# Fitting a nanobody to an archaeal DUF424 family protein

A site that mixes oily side chains with polar groups poses a chemical problem: a binder must cover the nonpolar surface without stranding hydrogen-bonding groups or charges away from water. The site studied here, on a DUF424 family protein from Archaea, was such a mixture, spread over strands, loops and helices. The binder was a 124-residue nanobody with three variable loops, CDR1 to CDR3.

Target sequence: MSKQKEMYIKEHNLDSGLMVAVCDTELVGKCFVDGELKLEITEGFYKGEEVTEREVIASLKLATIANLVGKRAIKCAVDNNFIADANVIFVDGVPHAQMVKF

Starting nanobody: QVQLVESGGGLVQAGGSLTLSCVASGRTAIINIAGWFRQAPGKEREFVAAIFRNGGSTNYADSVKGRFTISRDDAKNTVYLQMNSLKPEETAVYYCAALGLFDGPSDGNPFQYWGQGTQVTVSS

Predicted starting complex, target first:
């Protein structure tokens, strides 16, 4: 099996739900700036379990809130209707979106 | 960094209507999602409605769908909640809340920025 990792997922508990942070593996530790927007992909928030697309989908079904960053994470979420394409923003060419499901 | 101020609360009869307003100030460019939560006496705070900055997607609690409408005016940095057909059990403090583009949860809270709340009282 290829060791090229697709994504990280890290779960964060809320008082009344689950927050997940999903990022493409190669983005961890990087910072992107575009005007007053600063996207910082910290290990503490994003670096959790290395996961497949199927595992991301399963976690997003359970999540109340999600932050997703990177081409693979965003494509996965858009293709599976967790986020609208219109809600995707780009910071220095890096796509980012949030999902909210109450 | 971001301040939220609610207004428009008050006393209304059951079946009546109110419009709540939430004015944002400070670093408003970072706000991605804004919305409303409410807390009735003796109960936990609950989600009411949210609206995305881009695309205008909305999300509503099941209990208010069809009666409440969330909207925004970007020129005024204001989010509105139109509440119609109000019920006595909707008596609560209503809080404006916002989530920044890159914010995660803090202290178990789903949103990062909160107003002080506005009282809505629905009489029988």
């Amino acid at each position: 099996m290829s060791k090229q990792k697709e994504m990280y997922i890290k779960e964060h508990n809320l008082d009344s739900g689950l927050m997940v942070a999903v990022c493409d593996t190669e983005l961890v530790g990087k910072c992107f700036v575009d005007g007053e927007l600063k996207l910082e992909i910290t290990e503490g928030f994003y670096k959790g379990e290395e996961v497949t697309e199927r595992e991301v989908i399963a976690s997003l079904k359970l999540a109340t809130i999600a932050n997703l960053v990177g081409k693979r994470a965003i494509k996965c979420a858009v293709d599976n209707n967790f986020i609208a394409d219109a809600n995707v923003i780009f910071v220095d060419g890096v796509p980012h979106a949030q999902m909210v499901k109450f | 960094q971001v301040q939220l101020v609610e207004s428009g609360g008050g006393l209304v009869q059951a079946g009546g209507s109110l419009t709540l307003s939430c004015v944002a100030s400070g670093r408003t460019a970072i706000i991605n999602i804004a919305g409303w939560f409410r807390q009735a006496p003796g109960k936990e705070r609950e989600f009411v409605a949210a609206i995305f900055r881009n695309g205008g997607s909305t999300n509503y609690a099941d209990s208010v769908k069809g009666r409440f409408t969330i909207s925004r005016d970007d020129a005024k940095n204001t989010v509105y909640l139109q509440m119609n057909s109000l019920k006595p059990e909707e008596t609560a403090v209503y809080y404006c809340a916002a989530l920044g583009l890159f914010d995660g949860p803090s202290d178990g809270n789903p949103f990062q920025y909160w107003g002080q709340g506005t009282q809505v009282t629905v009489s029988s």

All structures and binding effects described here were predicted by computation, and none was measured. Each candidate was made from the best design so far, called the reference, and compared with it. Numbering runs sequentially along each chain rather than following an antibody scheme, and mutations always belong to the binder.

## Candidate 1: position 99

The mutation was leucine 99 to aspartate, in CDR3, where the leucine lay against target Gln98. So edited, the binder was predicted to bind much less strongly, and the reference stood. No reliable binding arrangement emerged, so new contacts could not be assigned. A short, charged side chain was probably a poor substitute for nonpolar cover.

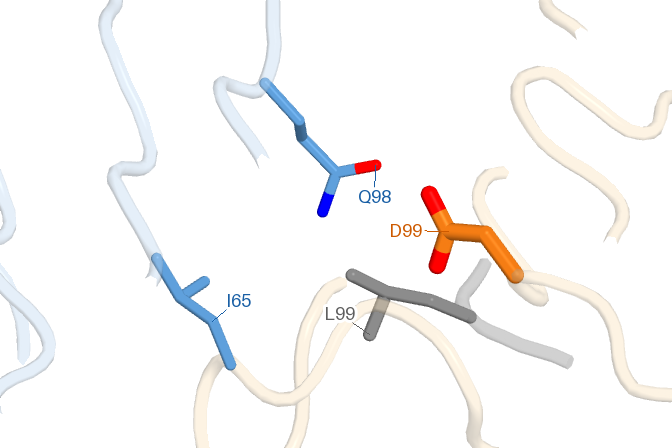
Leucine 99 to aspartate near target Ile65 and Gln98, with the old side chain gray, the new one orange and target residues blue. Dashes in these pictures mark polar contacts in a single prediction; the discussion ignores those that don't recur across predictions.

## Candidate 2: positions 52 and 102

Phenylalanine 52 to tyrosine, in CDR2, accompanied phenylalanine 102 to asparagine, in CDR3. The first ring touched target Asn87 and Val100, and the second target Leu37, Lys38, Leu39, Ile89, Val91 and His96. With both mutations, predicted engagement was greatly enhanced, and this candidate became the reference.

Tyr52 kept the old packing and added a hydrogen bond to the backbone of target Val100. Asn102 only grazed target Lys38, Leu39 and Glu40. The added bond may have helped, but the two effects could not be separated.

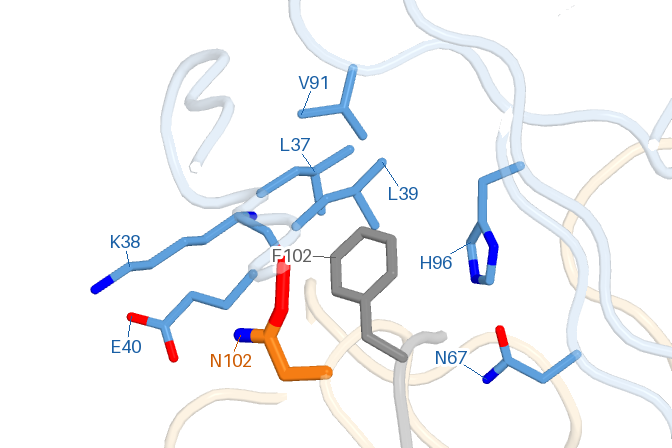
Phenylalanine 102 to asparagine, with target Leu37, Lys38, Leu39, Glu40 and His96.

## Candidate 3: positions 52 and 110

Tyrosine 52 to phenylalanine removed the hydroxyl from the ring facing target Val100, while proline 110 to glycine replaced a CDR3 residue resting on target Ser16 and Phe102. Relative to the reference, the pair lowered computed affinity and was discarded. Phe52 still packed but lost the hydrogen bond, and Gly110 made little contact. Either loss, or the greater flexibility of glycine, could have been responsible.

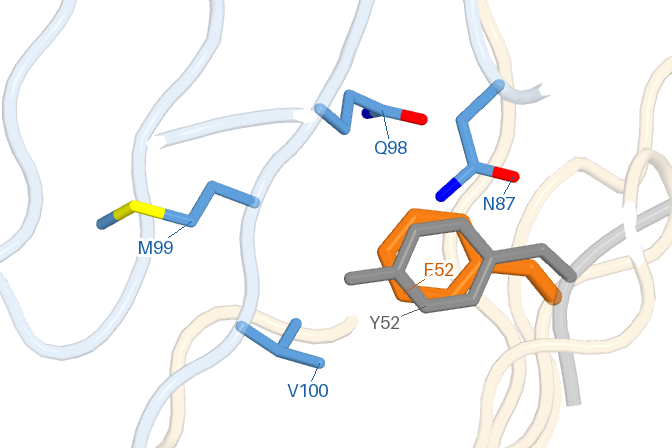
Tyrosine 52 to phenylalanine, with target Asn87, Gln98, Met99 and Val100.

## Candidate 4: position 111

Phenylalanine 111 to asparagine altered a CDR3 ring that lay against target Val100 and Phe102. This binder was expected to bind far less strongly and was set aside. Asn111 found no lasting partner, and the nanobody shifted on the target. A small amide presumably could not replace the ring on this hydrophobic patch.

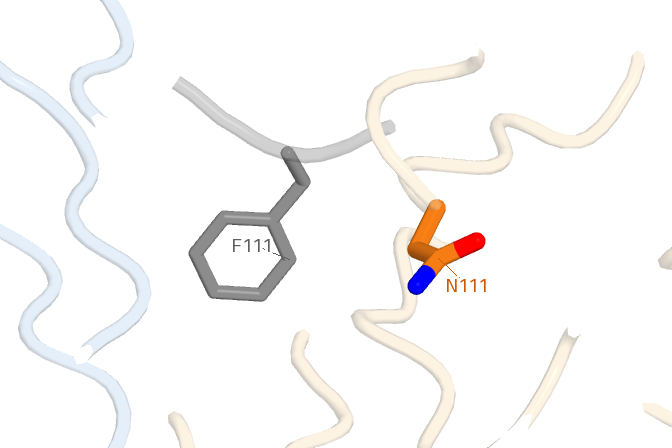
Phenylalanine 111 to asparagine, with the old binder laid onto the new pose and no target residue near enough to draw.

## Candidate 5: position 102

Asparagine 102 to isoleucine changed a residue in only glancing contact with target Lys38, Leu39 and Glu40. Modelled engagement was impaired, so the asparagine stayed. Ile102 packed against target Leu37, Lys38 and Leu39, but binder Asn59 lost its hydrogen bond to the backbone of target Val100. Extra local packing may have come at the expense of the wider fit.

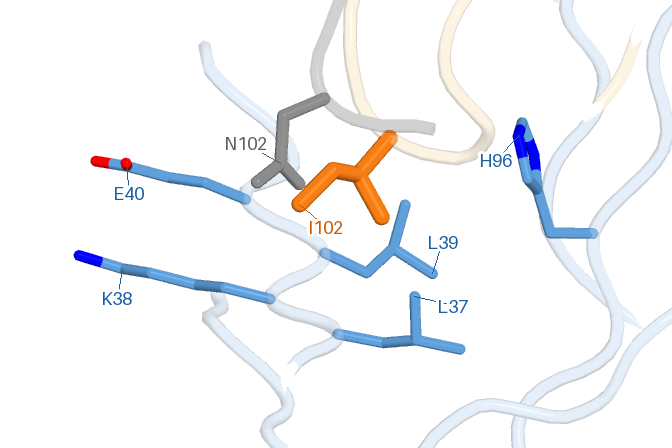
Asparagine 102 to isoleucine, with target Leu37, Lys38, Leu39 and Glu40.

## Candidate 6: positions 33 and 100

Isoleucine 33 to valine, in CDR1, came with glycine 100 to lysine, in CDR3. The isoleucine touched target Gln98 and Val100, and the glycine backbone hydrogen-bonded to that glutamine. Together they sharply lowered predicted affinity, and neither was kept. Val33 reached only target Val100, while Lys100 retained the backbone bond. Lost packing or crowding by the lysine were both plausible causes.

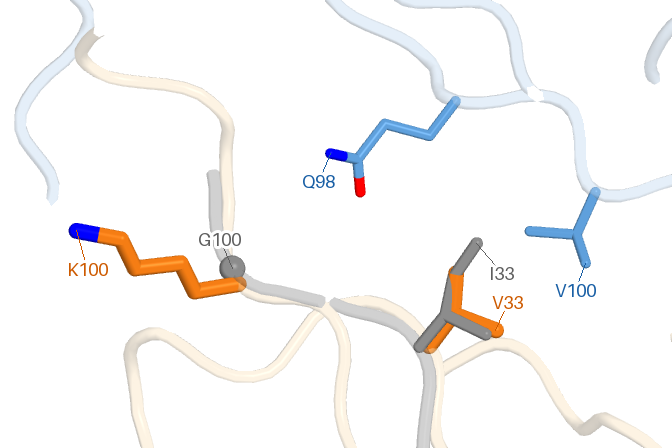
Isoleucine 33 to valine and glycine 100 to lysine, with target Gln98 and Val100.

## Candidate 7: position 103

Aspartate 103 to lysine reversed a CDR3 charge that only brushed target Phe45 and Asn67. The edited binder was predicted to bind more strongly and became the reference.

The Lys103 backbone hydrogen-bonded to target Asn67, while binder Asn102 and Pro105 gained packing on target Tyr46 and Leu14, respectively. No salt bridge appeared, so shedding the negative charge or resettling the loop may have mattered more than the lysine itself.

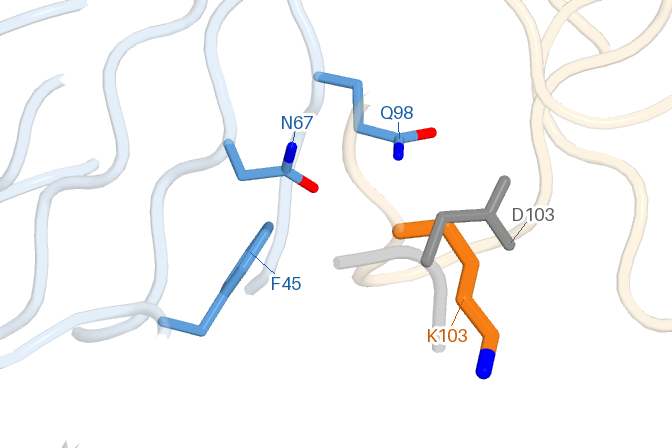
Aspartate 103 to lysine, with target Phe45, Asn67 and Gln98.

## Candidate 8: positions 50 and 104

Alanine 50 to arginine, in CDR2, was paired with glycine 104 to arginine, in CDR3. The alanine lay just within reach of target Val100, and the glycine of target Met19, Phe45 and Asn67. Predicted engagement was severely impaired, and the reference was retained. Arg50 packed on target Phe102 and Arg104 on target Phe45, but binder Tyr52 lost its hold on target Val100. One or both long side chains may have pushed their neighbors aside.

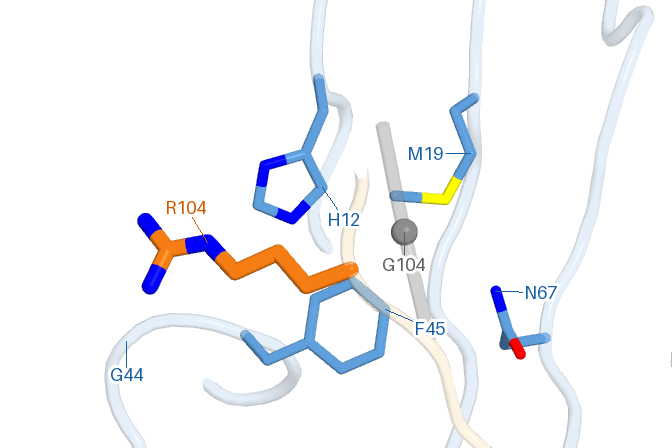
Glycine 104 to arginine, with target His12, Met19, Phe45 and Asn67.

## Candidate 9: positions 101 and 108

Leucine 101 to phenylalanine and glycine 108 to alanine both lay in CDR3. The leucine touched target Leu37, Ile89 and His96, and the glycine formed a backbone-to-backbone hydrogen bond with target Asp15. Against the reference, computed affinity fell, and both were dropped. Phe101 found the same partners as leucine, whereas Ala108 lost the bond. That bond might have needed a glycine conformation, although the larger ring could also have contributed.

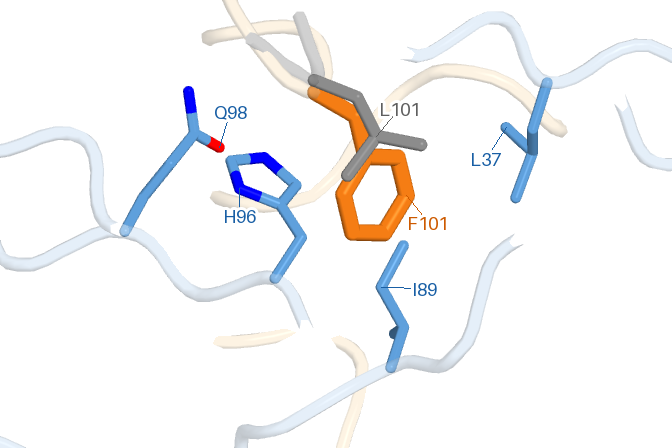
Leucine 101 to phenylalanine, with target Leu37, Ile89, His96 and Gln98.

## Candidate 10: positions 50 and 52

Alanine 50 to leucine came with tyrosine 52 to glycine. The alanine scarcely reached target Val100, while the tyrosine bonded to its backbone and packed on both it and target Asn87. This binder was predicted to bind much less strongly and was not pursued. Leu50 packed on target Val100, but Gly52 made no stable contact. The leucine probably could not make up for the missing ring, though neither mutation was tested alone.

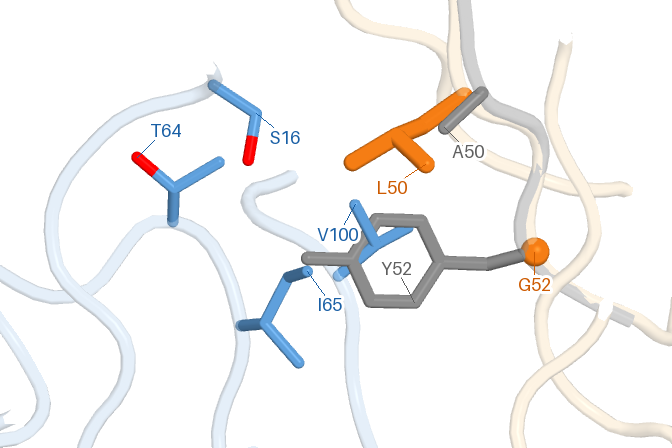
Tyrosine 52 to glycine and alanine 50 to leucine, with the old binder laid onto the new pose, near target Ile65 and Val100.

## Candidate 11: positions 33 and 103

Isoleucine 33 to tryptophan was combined with lysine 103 to proline. The isoleucine packed on target Gln98 and Val100, and the lysine backbone bonded to target Asn67. With these mutations, modelled engagement was enhanced, and the candidate became the reference.

Trp33 kept both packing partners and added a hydrogen bond to the backbone of target Gln98. Pro103 lay against target Phe45 and Asn67, and binder Tyr52 moved its hydrogen bond to the backbone of target Asn87. The indole's ability to pack and donate a bond, a stiffer CDR3, or both could explain the gain.

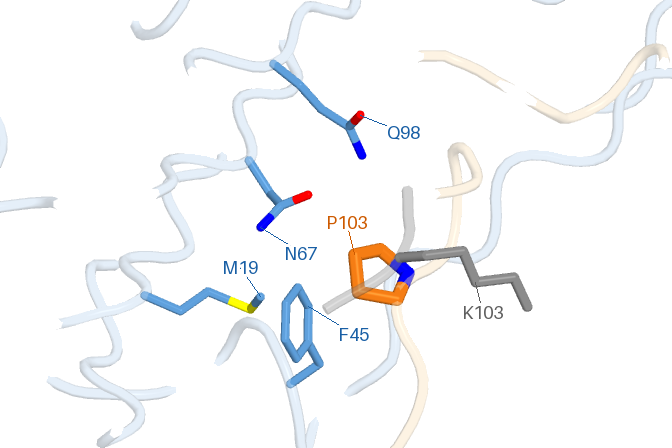
Lysine 103 to proline, with target Met19, Phe45, Asn67 and Gln98.

## Candidate 12: positions 53 and 104

Arginine 53 to leucine replaced a CDR2 side chain resting on target Ile89, and glycine 104 to glutamate replaced a residue skimming target Phe45. The pair lowered predicted affinity, leaving the reference unchanged. Neither new residue held a contact, and binder Gly108 lost its bond to target Asp15. The leucine may have lacked reach, or the glutamate may have disturbed CDR3.

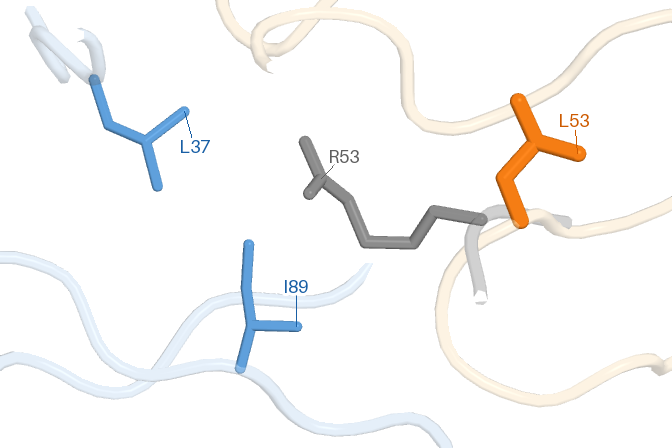
Arginine 53 to leucine, with target Leu37 and Ile89.

## Candidate 13: positions 52 and 102

Tyrosine 52 to valine accompanied asparagine 102 to aspartate. The tyrosine packed on and bonded to target Asn87. In this reference, the asparagine hydrogen-bonded to the backbones of target Lys38 and Glu40 and packed on the latter. The edited binder was expected to bind far less strongly and was rejected.

Val52 kept only the packing, and Asp102 had no persistent partner. Aspartate lacks the amide hydrogen-bond donor and might have been repelled by target Glu40, but the valine's share remained unknown.

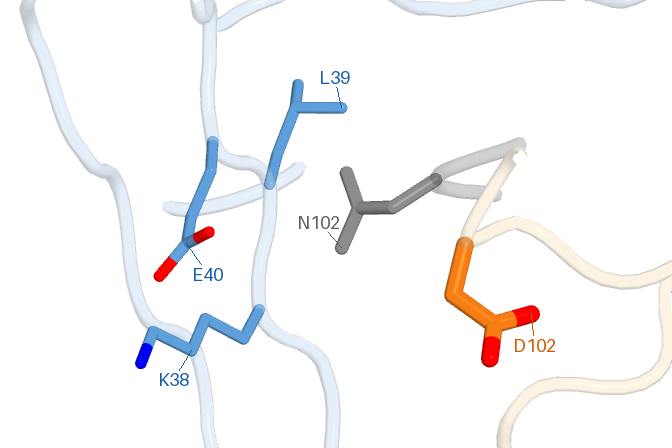
Asparagine 102 to aspartate, with target Lys38, Leu39 and Glu40.

## Candidate 14: position 102

Asparagine 102 to leucine placed a hydrocarbon of similar size where the amide bonded to the backbones of target Lys38 and Glu40. Predicted engagement was greatly impaired, and the asparagine remained. Leu102 packed on target Phe45 instead, and binder Gly108 switched its bond from target Asp15 to Ser16. Taken with the isoleucine result, this suggested that a neutral polar group positioned the loop better than a nonpolar one.

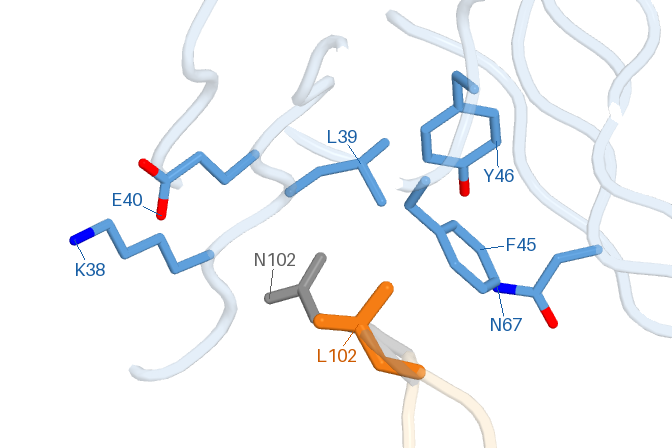
Asparagine 102 to leucine, with target Lys38, Leu39, Glu40 and Phe45.

## Candidate 15: positions 33 and 106

Tryptophan 33 to methionine was paired with serine 106 to threonine, in CDR3. The tryptophan bonded to target Gln98 and packed on it and on Val100, while the serine grazed target Leu14. Computed affinity dropped far below that of the reference, and neither was adopted. Met33 touched only target Val100, and Thr106 held no contact. Losing the grip on the glutamine seemed the likelier cause, although it was not isolated.

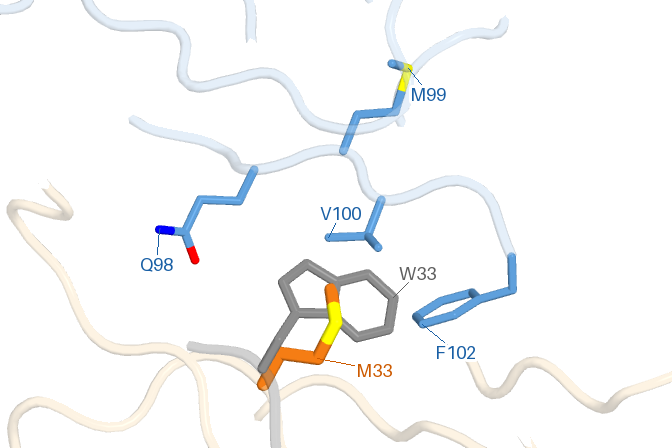
Tryptophan 33 to methionine, with target Gln98, Met99, Val100 and Phe102.

## Candidate 16: position 57

Serine 57 to arginine changed a CDR2 residue that hydrogen-bonded to target Asn87. So edited, the binder was predicted to bind much less strongly, and the serine was kept. Arg57 made only fleeting contact with target Phe82, Ile83 and Asn87, and binder Trp33 lost its bond to target Gln98. Arginine was probably too long to reproduce the serine's close-range bond.

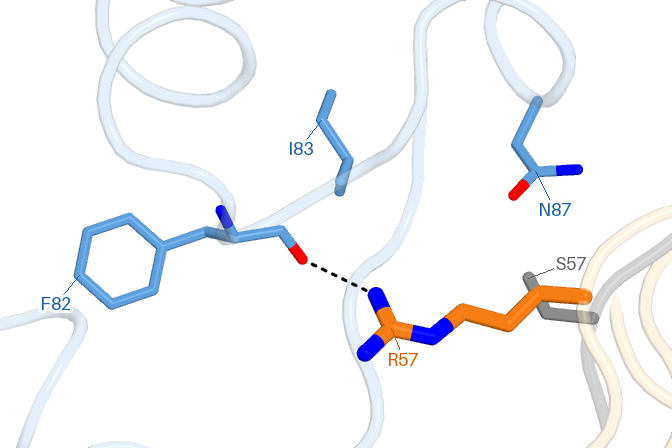
Serine 57 to arginine, with target Phe82, Ile83 and Asn87.

## What the target favored

The best design was candidate 11, which differed from the start by Trp33, Tyr52, Asn102 and Pro103. It had a confidently modelled interface and was predicted to bind far more strongly than the starting nanobody.

Final nanobody: QVQLVESGGGLVQAGGSLTLSCVASGRTAIINWAGWFRQAPGKEREFVAAIYRNGGSTNYADSVKGRFTISRDDAKNTVYLQMNSLKPEETAVYYCAALGLNPGPSDGNPFQYWGQGTQVTVSS

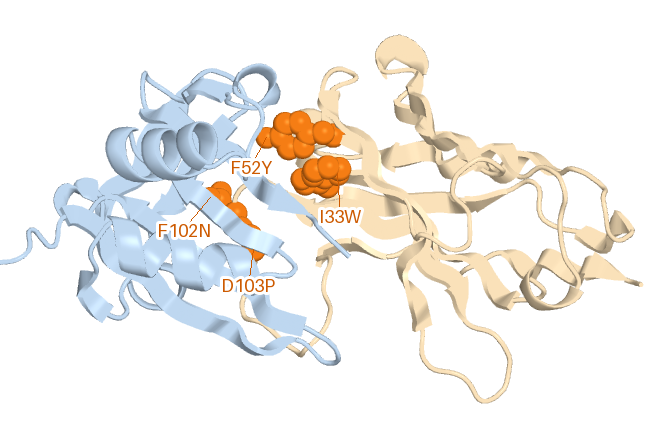
The final complex, with the target pale blue, the binder pale orange and side chains that differ from the start shown as orange spheres.

The predictions favored nonpolar cover over target Gln98, Val100 and Phe102. Binder Leu99 and Phe111 had the clearest support, since a single polar replacement of either was very costly. Binder Trp33 added both packing and a hydrogen bond there, while framework Phe37 and Phe47 joined Pro110 against target Phe102.

Around that patch, the predictions favored neutral hydrogen-bonding side chains: binder Asn102 against the backbone of target Lys38 and Glu40, and binder Ser57 and Tyr52 at target Asn87. Within CDR3, the preferred design held Leu101 against target Leu37 and Leu39, Pro103 against target Phe45, and glycines at 100, 104 and 108. Support for these CDR3 residues, as for Trp33 and Tyr52, came only from paired mutations.

The predictions argued against aspartate at binder position 99 or 103, aliphatic side chains at 102 and arginine at 57, and more tentatively against bulk at 50 or smaller side chains at 33 and 52. New contacts were no guarantee of stronger predicted binding when existing hydrogen bonds were lost along the way.